Side-chain swaps in a minibinder against a DUF2795 protein

The surface this binder covers, on a DUF2795 domain-containing protein from Actinomycetota, is mostly helical. It runs from a polar patch rich in aspartates, across a glycine-rich stretch, to a hydrophobic patch of valine, leucine and isoleucine.

Target sequence: MAMTYNLDNVIDGLSYPASGNDIIKALEDRNFPEDFMNEFKPMIKEKNFNSADDLHGWLSDNLTTHMAGLLGGATVHDLITRAKKTA

Starting binder, 94 residues: SPLEELVRDIIDFIREQGRRAGRSGPRTRLDMLGHLGQLLALMRHLGDVDFSERAERIMRKIRSSDASAESIREIAREIVDYGEELLRRLRERR

Folding the sequences together gives this model.
């Protein structure tokens, strides 16, 4: 519940070597927020990763505070929406 | 409340990462970034800009971390402290 948009699951679900396009498709298949994808796609499109550790390192170094907030924002929005329905 | 439960779950997760810092996997920094992103988004929802800047500073520490046990423990403490203050602020708004 706390991590609806879990990058670890994406990293672990890929076959390596993985291209930026492979990663983009994996995120789109998991319905990652469109505003996040618009920021993310240009950063990774021309990249290639030989292992999950390579991708993890790149993400840890390159995921901006803005992008982390966009993923967190989608989760918070879902919780607020759900809370209103159950109240 | 679901928001308080989210923050408590995040705090518990980060405390455990700090306790296991000597056995941290290569994904610990990304996990911390993701959880802190949720706290940041919640604080932005509450409209507290100054407190949001604190989360951004912690994120920069995560991104620059050498992932040593000491670095992970210190970052974990900062995230927990941030999360506990967020809980206090959520309770004040009830």
């Amino acid at each position: 519940m706390a991590m609806t948009y879990n990058l670890d699951n994406v990293i672990d679900g890929l076959s390596y070597p993985a291209s930026g396009n492979d990663i983009i498709k994996a995120l789109e298949d998991r319905n990652f927020p469109e505003d996040f994808m618009n920021e993310f796609k240009p950063m990774i499109k021309e990249k290639n990763f030989n292992s999950a550790d390579d991708l993890h390192g790149w993400l840890s170094d390159n995921l901006t505070t803005h992008m982390a907030g966009l993923l967190g924002g989608a989760t918070v929005h879902d919780l607020i929406t759900r809370a209103k329905k159950t109240a | 409340s679901p928001l308080e439960e989210l923050v408590r779950d995040i705090i518990d997760f980060i405390r455990e990462q700090g306790r296991r810092a000597g056995r941290s996997g290569p994904r610990t920094r990304l996990d911390m970034l993701g959880h802190l992103g949720q706290l940041l988004a919640l604080m932005r929802h509450l409209g507290d800009v100054d407190f949001s800047e604190r989360a951004e500073r912690i994120m920069r520490k995560i991104r620059s971390s050498d992932a040593s046990a000491e670095s992970i423990r210190e970052i974990a403490r900062e995230i927990v402290d941030y999360g506990e203050e967020l809980l206090r602020r959520l309770r004040e708004r009830r």

All structures and outcomes here come from computation, not from experiment.

The binder's helix 2 makes most of the starting contacts. Its Arg27 and Arg29 form salt bridges with target Asp12 and Asp61, while its Leu42 and His45 meet target Val76 and Ile80. Helices 1 and 3 add further contacts. Swaps always refer to binder residues, and each variant is built on and compared with the running best, initially the starting design.

1. His35Arg and Ala41Met, both in helix 2, make predicted binding much weaker. Beforehand, His35 rests against target Met3 and Ala41 against target Gly72. Longer side chains may not fit these spots, but the variant has no reliable placement on the target, so its contacts are unknown.

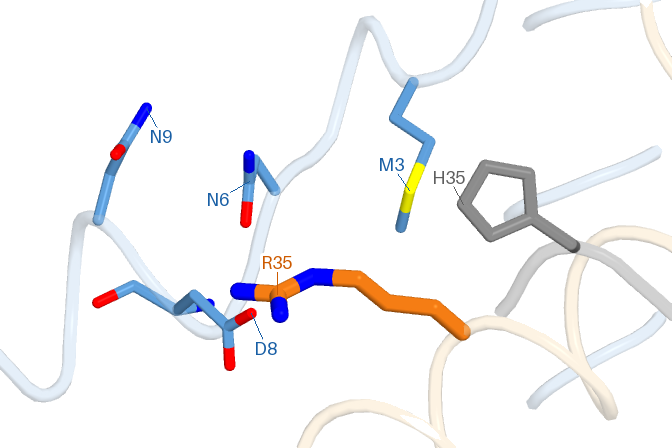
His35Arg laid onto the earlier pose near target Met3 and Asp8, with the old side chain gray, the new one orange and target residues blue. These views use one predicted model apiece and draw its polar contacts as dashes; a bond that most other predictions lack is treated as absent in the text.

2. With Pro2Met, Leu33Asp and Leu40Tyr, predicted binding is greatly reduced. All three original residues only graze the target, and the new binding mode is uncertain. One possibility is that a charge replacing Leu33, near target Ser60 and Ala68, is costly to bury.

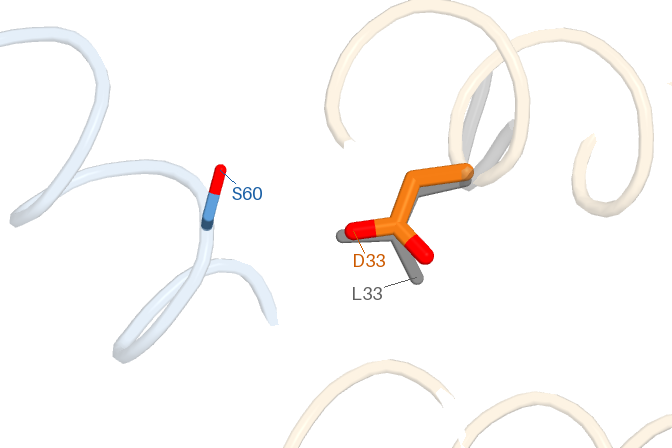
Leu33Asp laid onto the earlier pose beside target Ser60.

3. Together, Pro26Tyr, Arg27Thr and Arg63Leu are predicted to be harmful. No dependable pose emerges. Still, threonine cannot keep Arg27's salt bridge to target Asp12, and a leucine side chain cannot replace Arg63's hydrogen bonds to the backbone of target Asp61 and Leu63.

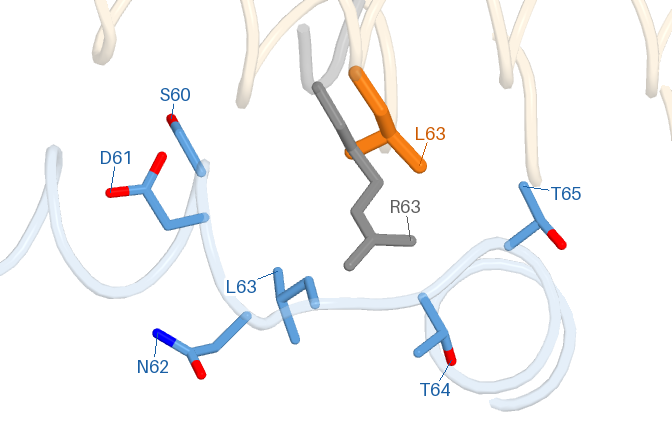
Arg63Leu with target residues Ser60 through Thr65.

4. Pro2Phe, Pro26Tyr and Leu42Ile give weaker predicted binding. Phe2 gains packing on target Leu79, Ile80 and Ala83, Tyr26 covers target His56 and Gly57, and Ile42 stays on target Val76. Elsewhere, Arg27 leaves target Asp8 and Ala41 leaves target Gly72, losses that may outweigh the gains.

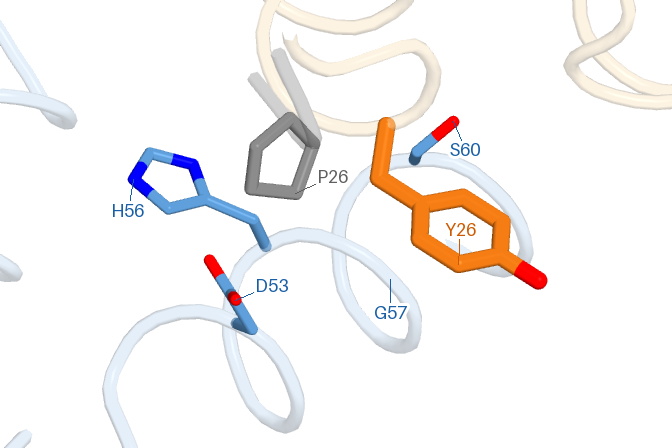
Pro26Tyr near target His56 and Gly57, with the old binder laid onto the new pose.

5. Gln38Asn and Arg63Lys improve predicted binding, and both join the running best. The shorter Asn38 in helix 2 keeps target Thr75 but gives up Gly72, while Lys63 in helix 3 preserves the hydrogen bonds to the target backbone. Slimmer side chains may fit more easily, though the contacts offer no clear explanation.

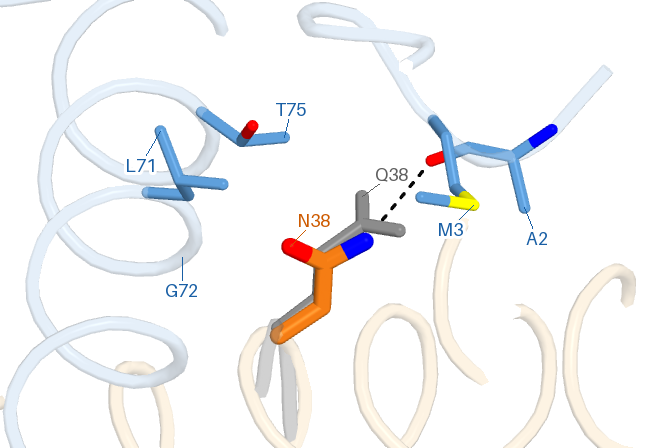
Gln38Asn beside target Ala2, Gly72 and Thr75.

6. With Phe13Ile, Gly34Gln and Ser52Ala, predicted binding is stronger, and all three are carried forward. Gly34 hardly reaches target Met3, whereas Gln34 lies against target Met3 and Leu7 and hydrogen-bonds to the latter's backbone. Glutamine also suits a helix better than glycine does. Positions 13 and 52 make no lasting target contact, so Gln34 is a plausible contributor, although it is not tested alone.

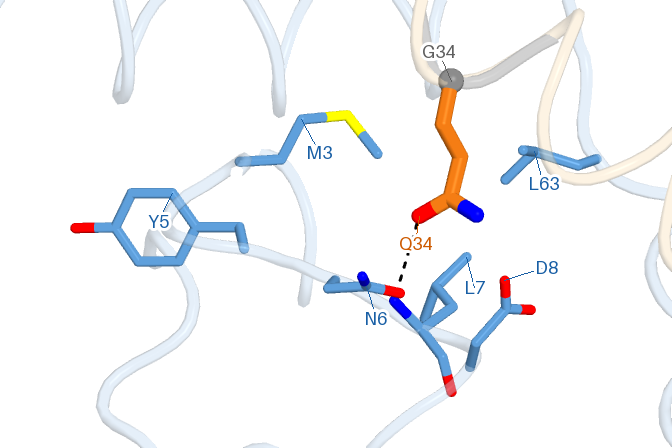
Gly34Gln among target Met3, Leu7 and Asp8.

7. Glu5Tyr and Leu30Ser leave predicted binding essentially unchanged, and neither is kept. Leu30 sits against target Leu59, Ser60 and Leu63. Serine loses the last of these but hydrogen-bonds to target Asp8 and Ser60, perhaps an even trade of hydrophobic for polar contact. Tyr5 only brushes target Met1.

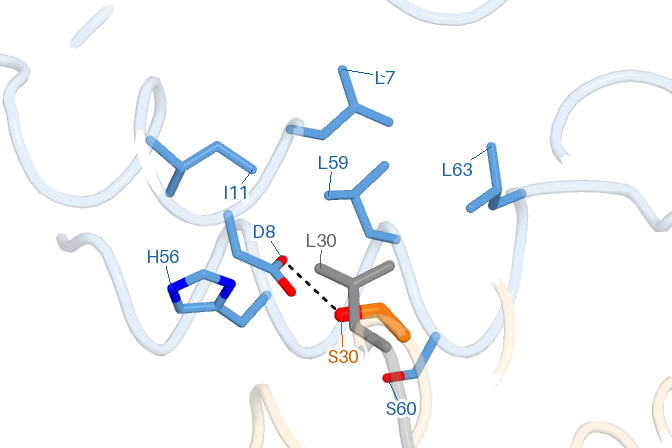
Leu30Ser with target Asp8, Leu59, Ser60 and Leu63.

8. Leu3Phe, Ala41Arg and Lys63Phe are predicted to be very harmful. The complex cannot be modelled with confidence. Arginine may crowd target Gly72, and phenylalanine at binder position 63 has no side-chain donor for the target backbone. Leu3's fit against target Leu79 could also suffer.

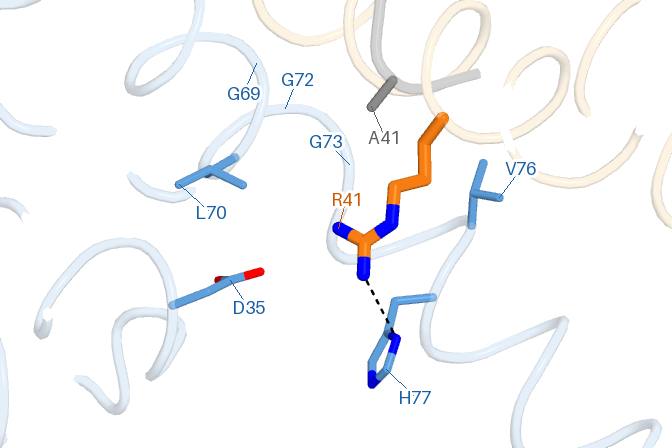
Ala41Arg near target Gly69, Gly72 and Gly73.

9. After His35Glu, His45Tyr and Arg89Lys, predicted binding is sharply reduced. His35 on target Met3 and His45 on target Val76 and Ile80 are both replaced, while position 89 in helix 4 has no steady contact to lose. That points toward the histidines, but the new pose is too uncertain to confirm it.

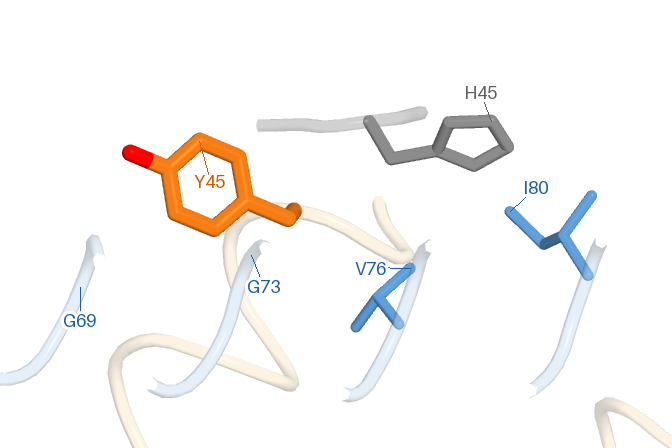
His45Tyr laid onto the earlier pose near target Val76 and Ile80.

10. Pro2Met, Arg27Asn and His35Phe make predicted binding far weaker. The binder adopts a different pose: position 27 leaves target Asp12 and His56 for Thr65, and position 35 moves from target Met3 to Gly72, Thr75 and Val76. The original residues may help hold helix 2 in register.

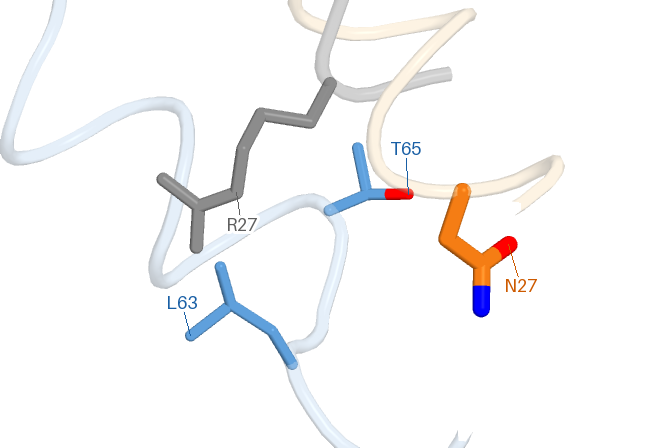
Arg27Asn near target Leu63 and Thr65, with the old binder laid onto the new pose.

11. Asp9Asn and Arg60Gln are predicted to be harmless, but are not retained. Position 9 loses its contact with target Met1, and position 60 skims target Thr65 either way. Neither charge seems important to the interface.

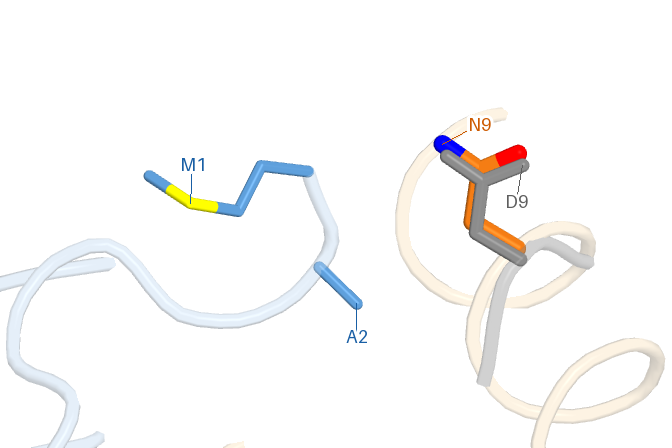
Asp9Asn beside target Met1 and Ala2.

12. With Leu3Val and Ala41Val, predicted binding is much weaker. Val41 touches target Gly69, Gly72 and Gly73, but His45 loses target Val76 and Ile80, and Val3 scarcely reaches target Leu79. Glycines let helices approach closely, so a branched side chain here may prop the binder away from the hydrophobic patch. Shortening Leu3 could matter too.

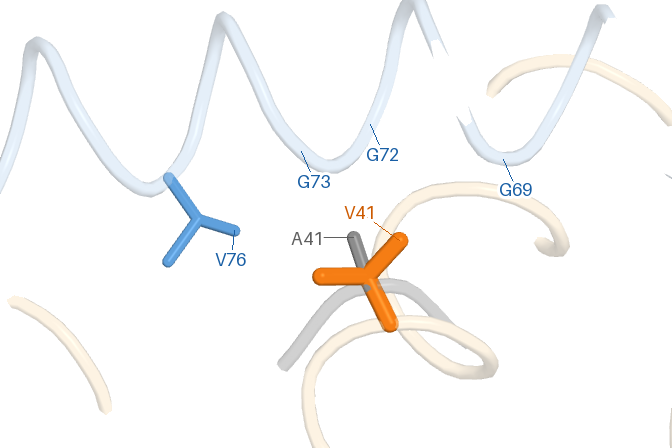
Ala41Val with target Gly69, Gly72, Gly73 and Val76.

13. Asp9Ser, Arg27Lys and His35Phe greatly reduce predicted binding. No trustworthy pose results, even though lysine keeps the charge that pairs with target Asp12. Once again a large loss accompanies the removal of His35 from target Met3, though always alongside other swaps.

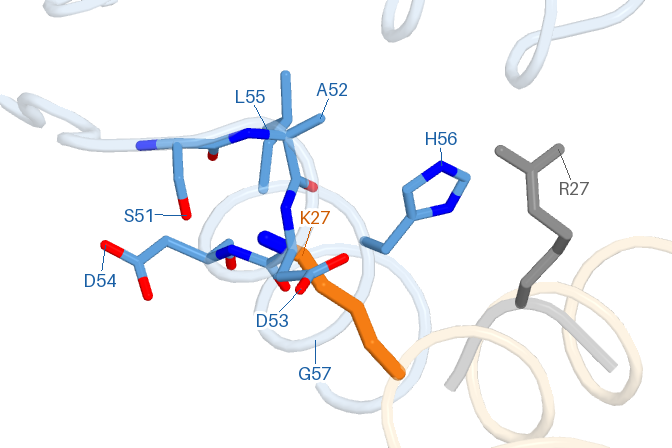
Arg27Lys laid onto the earlier pose near target Asp53 and His56.

14. With Asp9Glu, Pro26Ala and Asp31Asn, predicted binding is about the same, so the running best stands. Asp31 sits close to the like-charged target Asp8, and neutral Asn31 forms a hydrogen bond there instead. Glu9 bonds to the backbone of target Met1, while Ala26 keeps target His56 but loses Gly57. The more attractive polar chemistry brings no clear net gain.

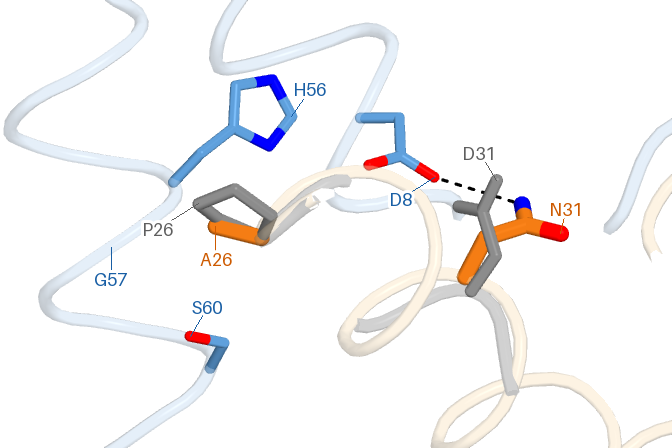
Pro26Ala and Asp31Asn with target Asp8, His56, Gly57 and Ser60.

15. The combination of Pro26Asn, Ala41Trp and Lys63Arg is predicted to be harmful. Trp41 spreads over target Gly72, Gly73 and Val76, and Asn26 and Arg63 find new hydrogen bonds. However, Leu3 and His45 lose their hold on the hydrophobic patch. This echoes variant 12 and suggests that bulk at position 41 displaces other contacts.

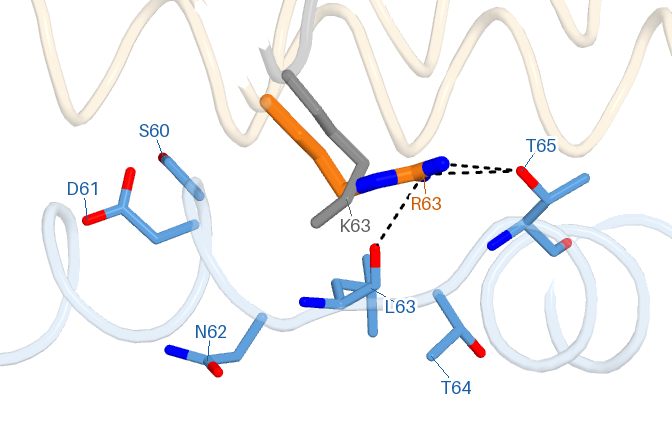
Lys63Arg near target Asp61, Leu63 and Thr65.

16. Pro2Trp, Leu42Ile and Lys63Arg reduce predicted binding. Trp2 lies across target Met1, Leu79, Arg82 and Ala83, but Ile42 nearly loses target Val76, and Arg63 drops the backbone bond to target Asp61. As in variant 4, an aromatic residue at position 2 comes with Ile42, so their effects cannot be separated.

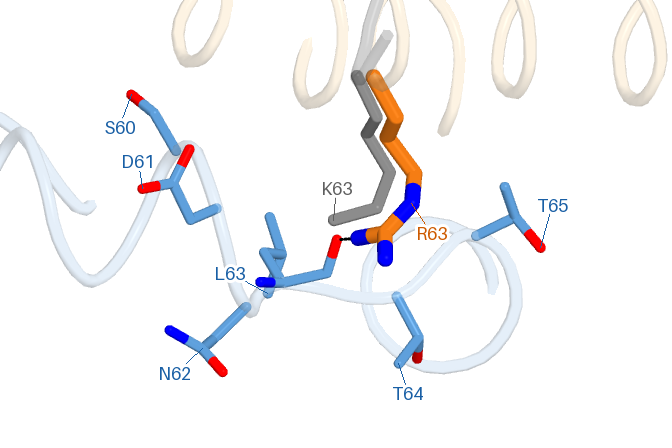
Lys63Arg with target residues Ser60 through Thr65.

17. Leu6Phe, Pro26Ala and Asp31Asn are predicted to be helpful and enter the running best. Where Leu6 in helix 1 meets only target Leu79, the broader ring spans target Ala2, Thr75 and Leu79. Asn31 again bonds to target Asp8, and Ala26 makes only glancing contact. Those two swaps bring no gain alongside Asp9Glu in variant 14, which makes Phe6 the likeliest source of the improvement.

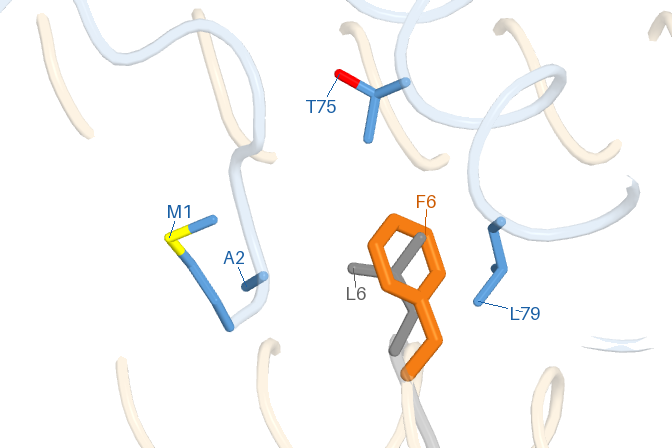
Leu6Phe among target Ala2, Thr75 and Leu79.

18. Pro2Leu, Asp9Glu and Glu84Asn leave predicted binding roughly unchanged and are not adopted. Pro2 meets only target Ala83, whereas Leu2 also reaches target Met1, Leu79 and Arg82. Glu9 bonds to the backbone of target Met1, and position 84 stays off the interface. Extra contact at this edge appears to add little.

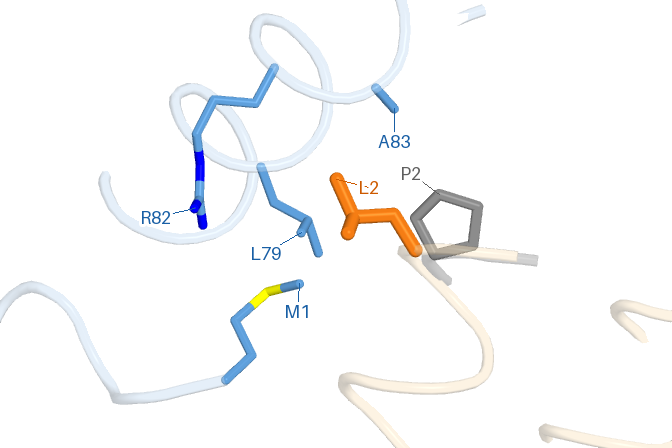
Pro2Leu beside target Met1, Leu79, Arg82 and Ala83.

The best design overall is variant 17, with much stronger predicted binding than the start and a confidently modelled interface. It carries Leu6Phe, Phe13Ile, Pro26Ala, Asp31Asn, Gly34Gln, Gln38Asn, Ser52Ala and Arg63Lys.

Final sequence: SPLEEFVRDIIDIIREQGRRAGRSGARTRLNMLQHLGNLLALMRHLGDVDFAERAERIMRKIKSSDASAESIREIAREIVDYGEELLRRLRERR

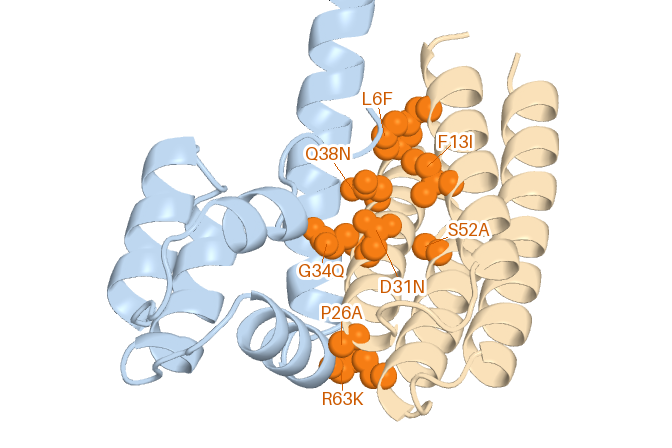
The whole final complex, with the target pale blue, the binder pale orange and side chains that differ from the start as orange spheres.

Because the swaps come in groups, the preferences at single positions are inferences. Over the target's hydrophobic patch of Val76, Leu79 and Ile80, the predictions favor binder Leu3, Leu42 and His45, plus an aromatic ring at position 6. In the middle, they favor a small Ala41 against target Gly72, His35 on target Met3, and amides at positions 34 and 38, which in the final model bond to the backbone of target Leu7 and Ala2.

At the polar end, the favored design keeps Arg27 and Arg29 opposite target Asp12 and Asp61, with Lys63 donating hydrogen bonds to the target backbone. Binder position 30 tolerates leucine or serine, and neutral Asn31 is compatible with target Asp8. The predictions argue against enlarging Ala41, replacing His35 or Arg27, making position 63 hydrophobic, or adding contacts at the edge at the expense of those already seated on the hydrophobic patch.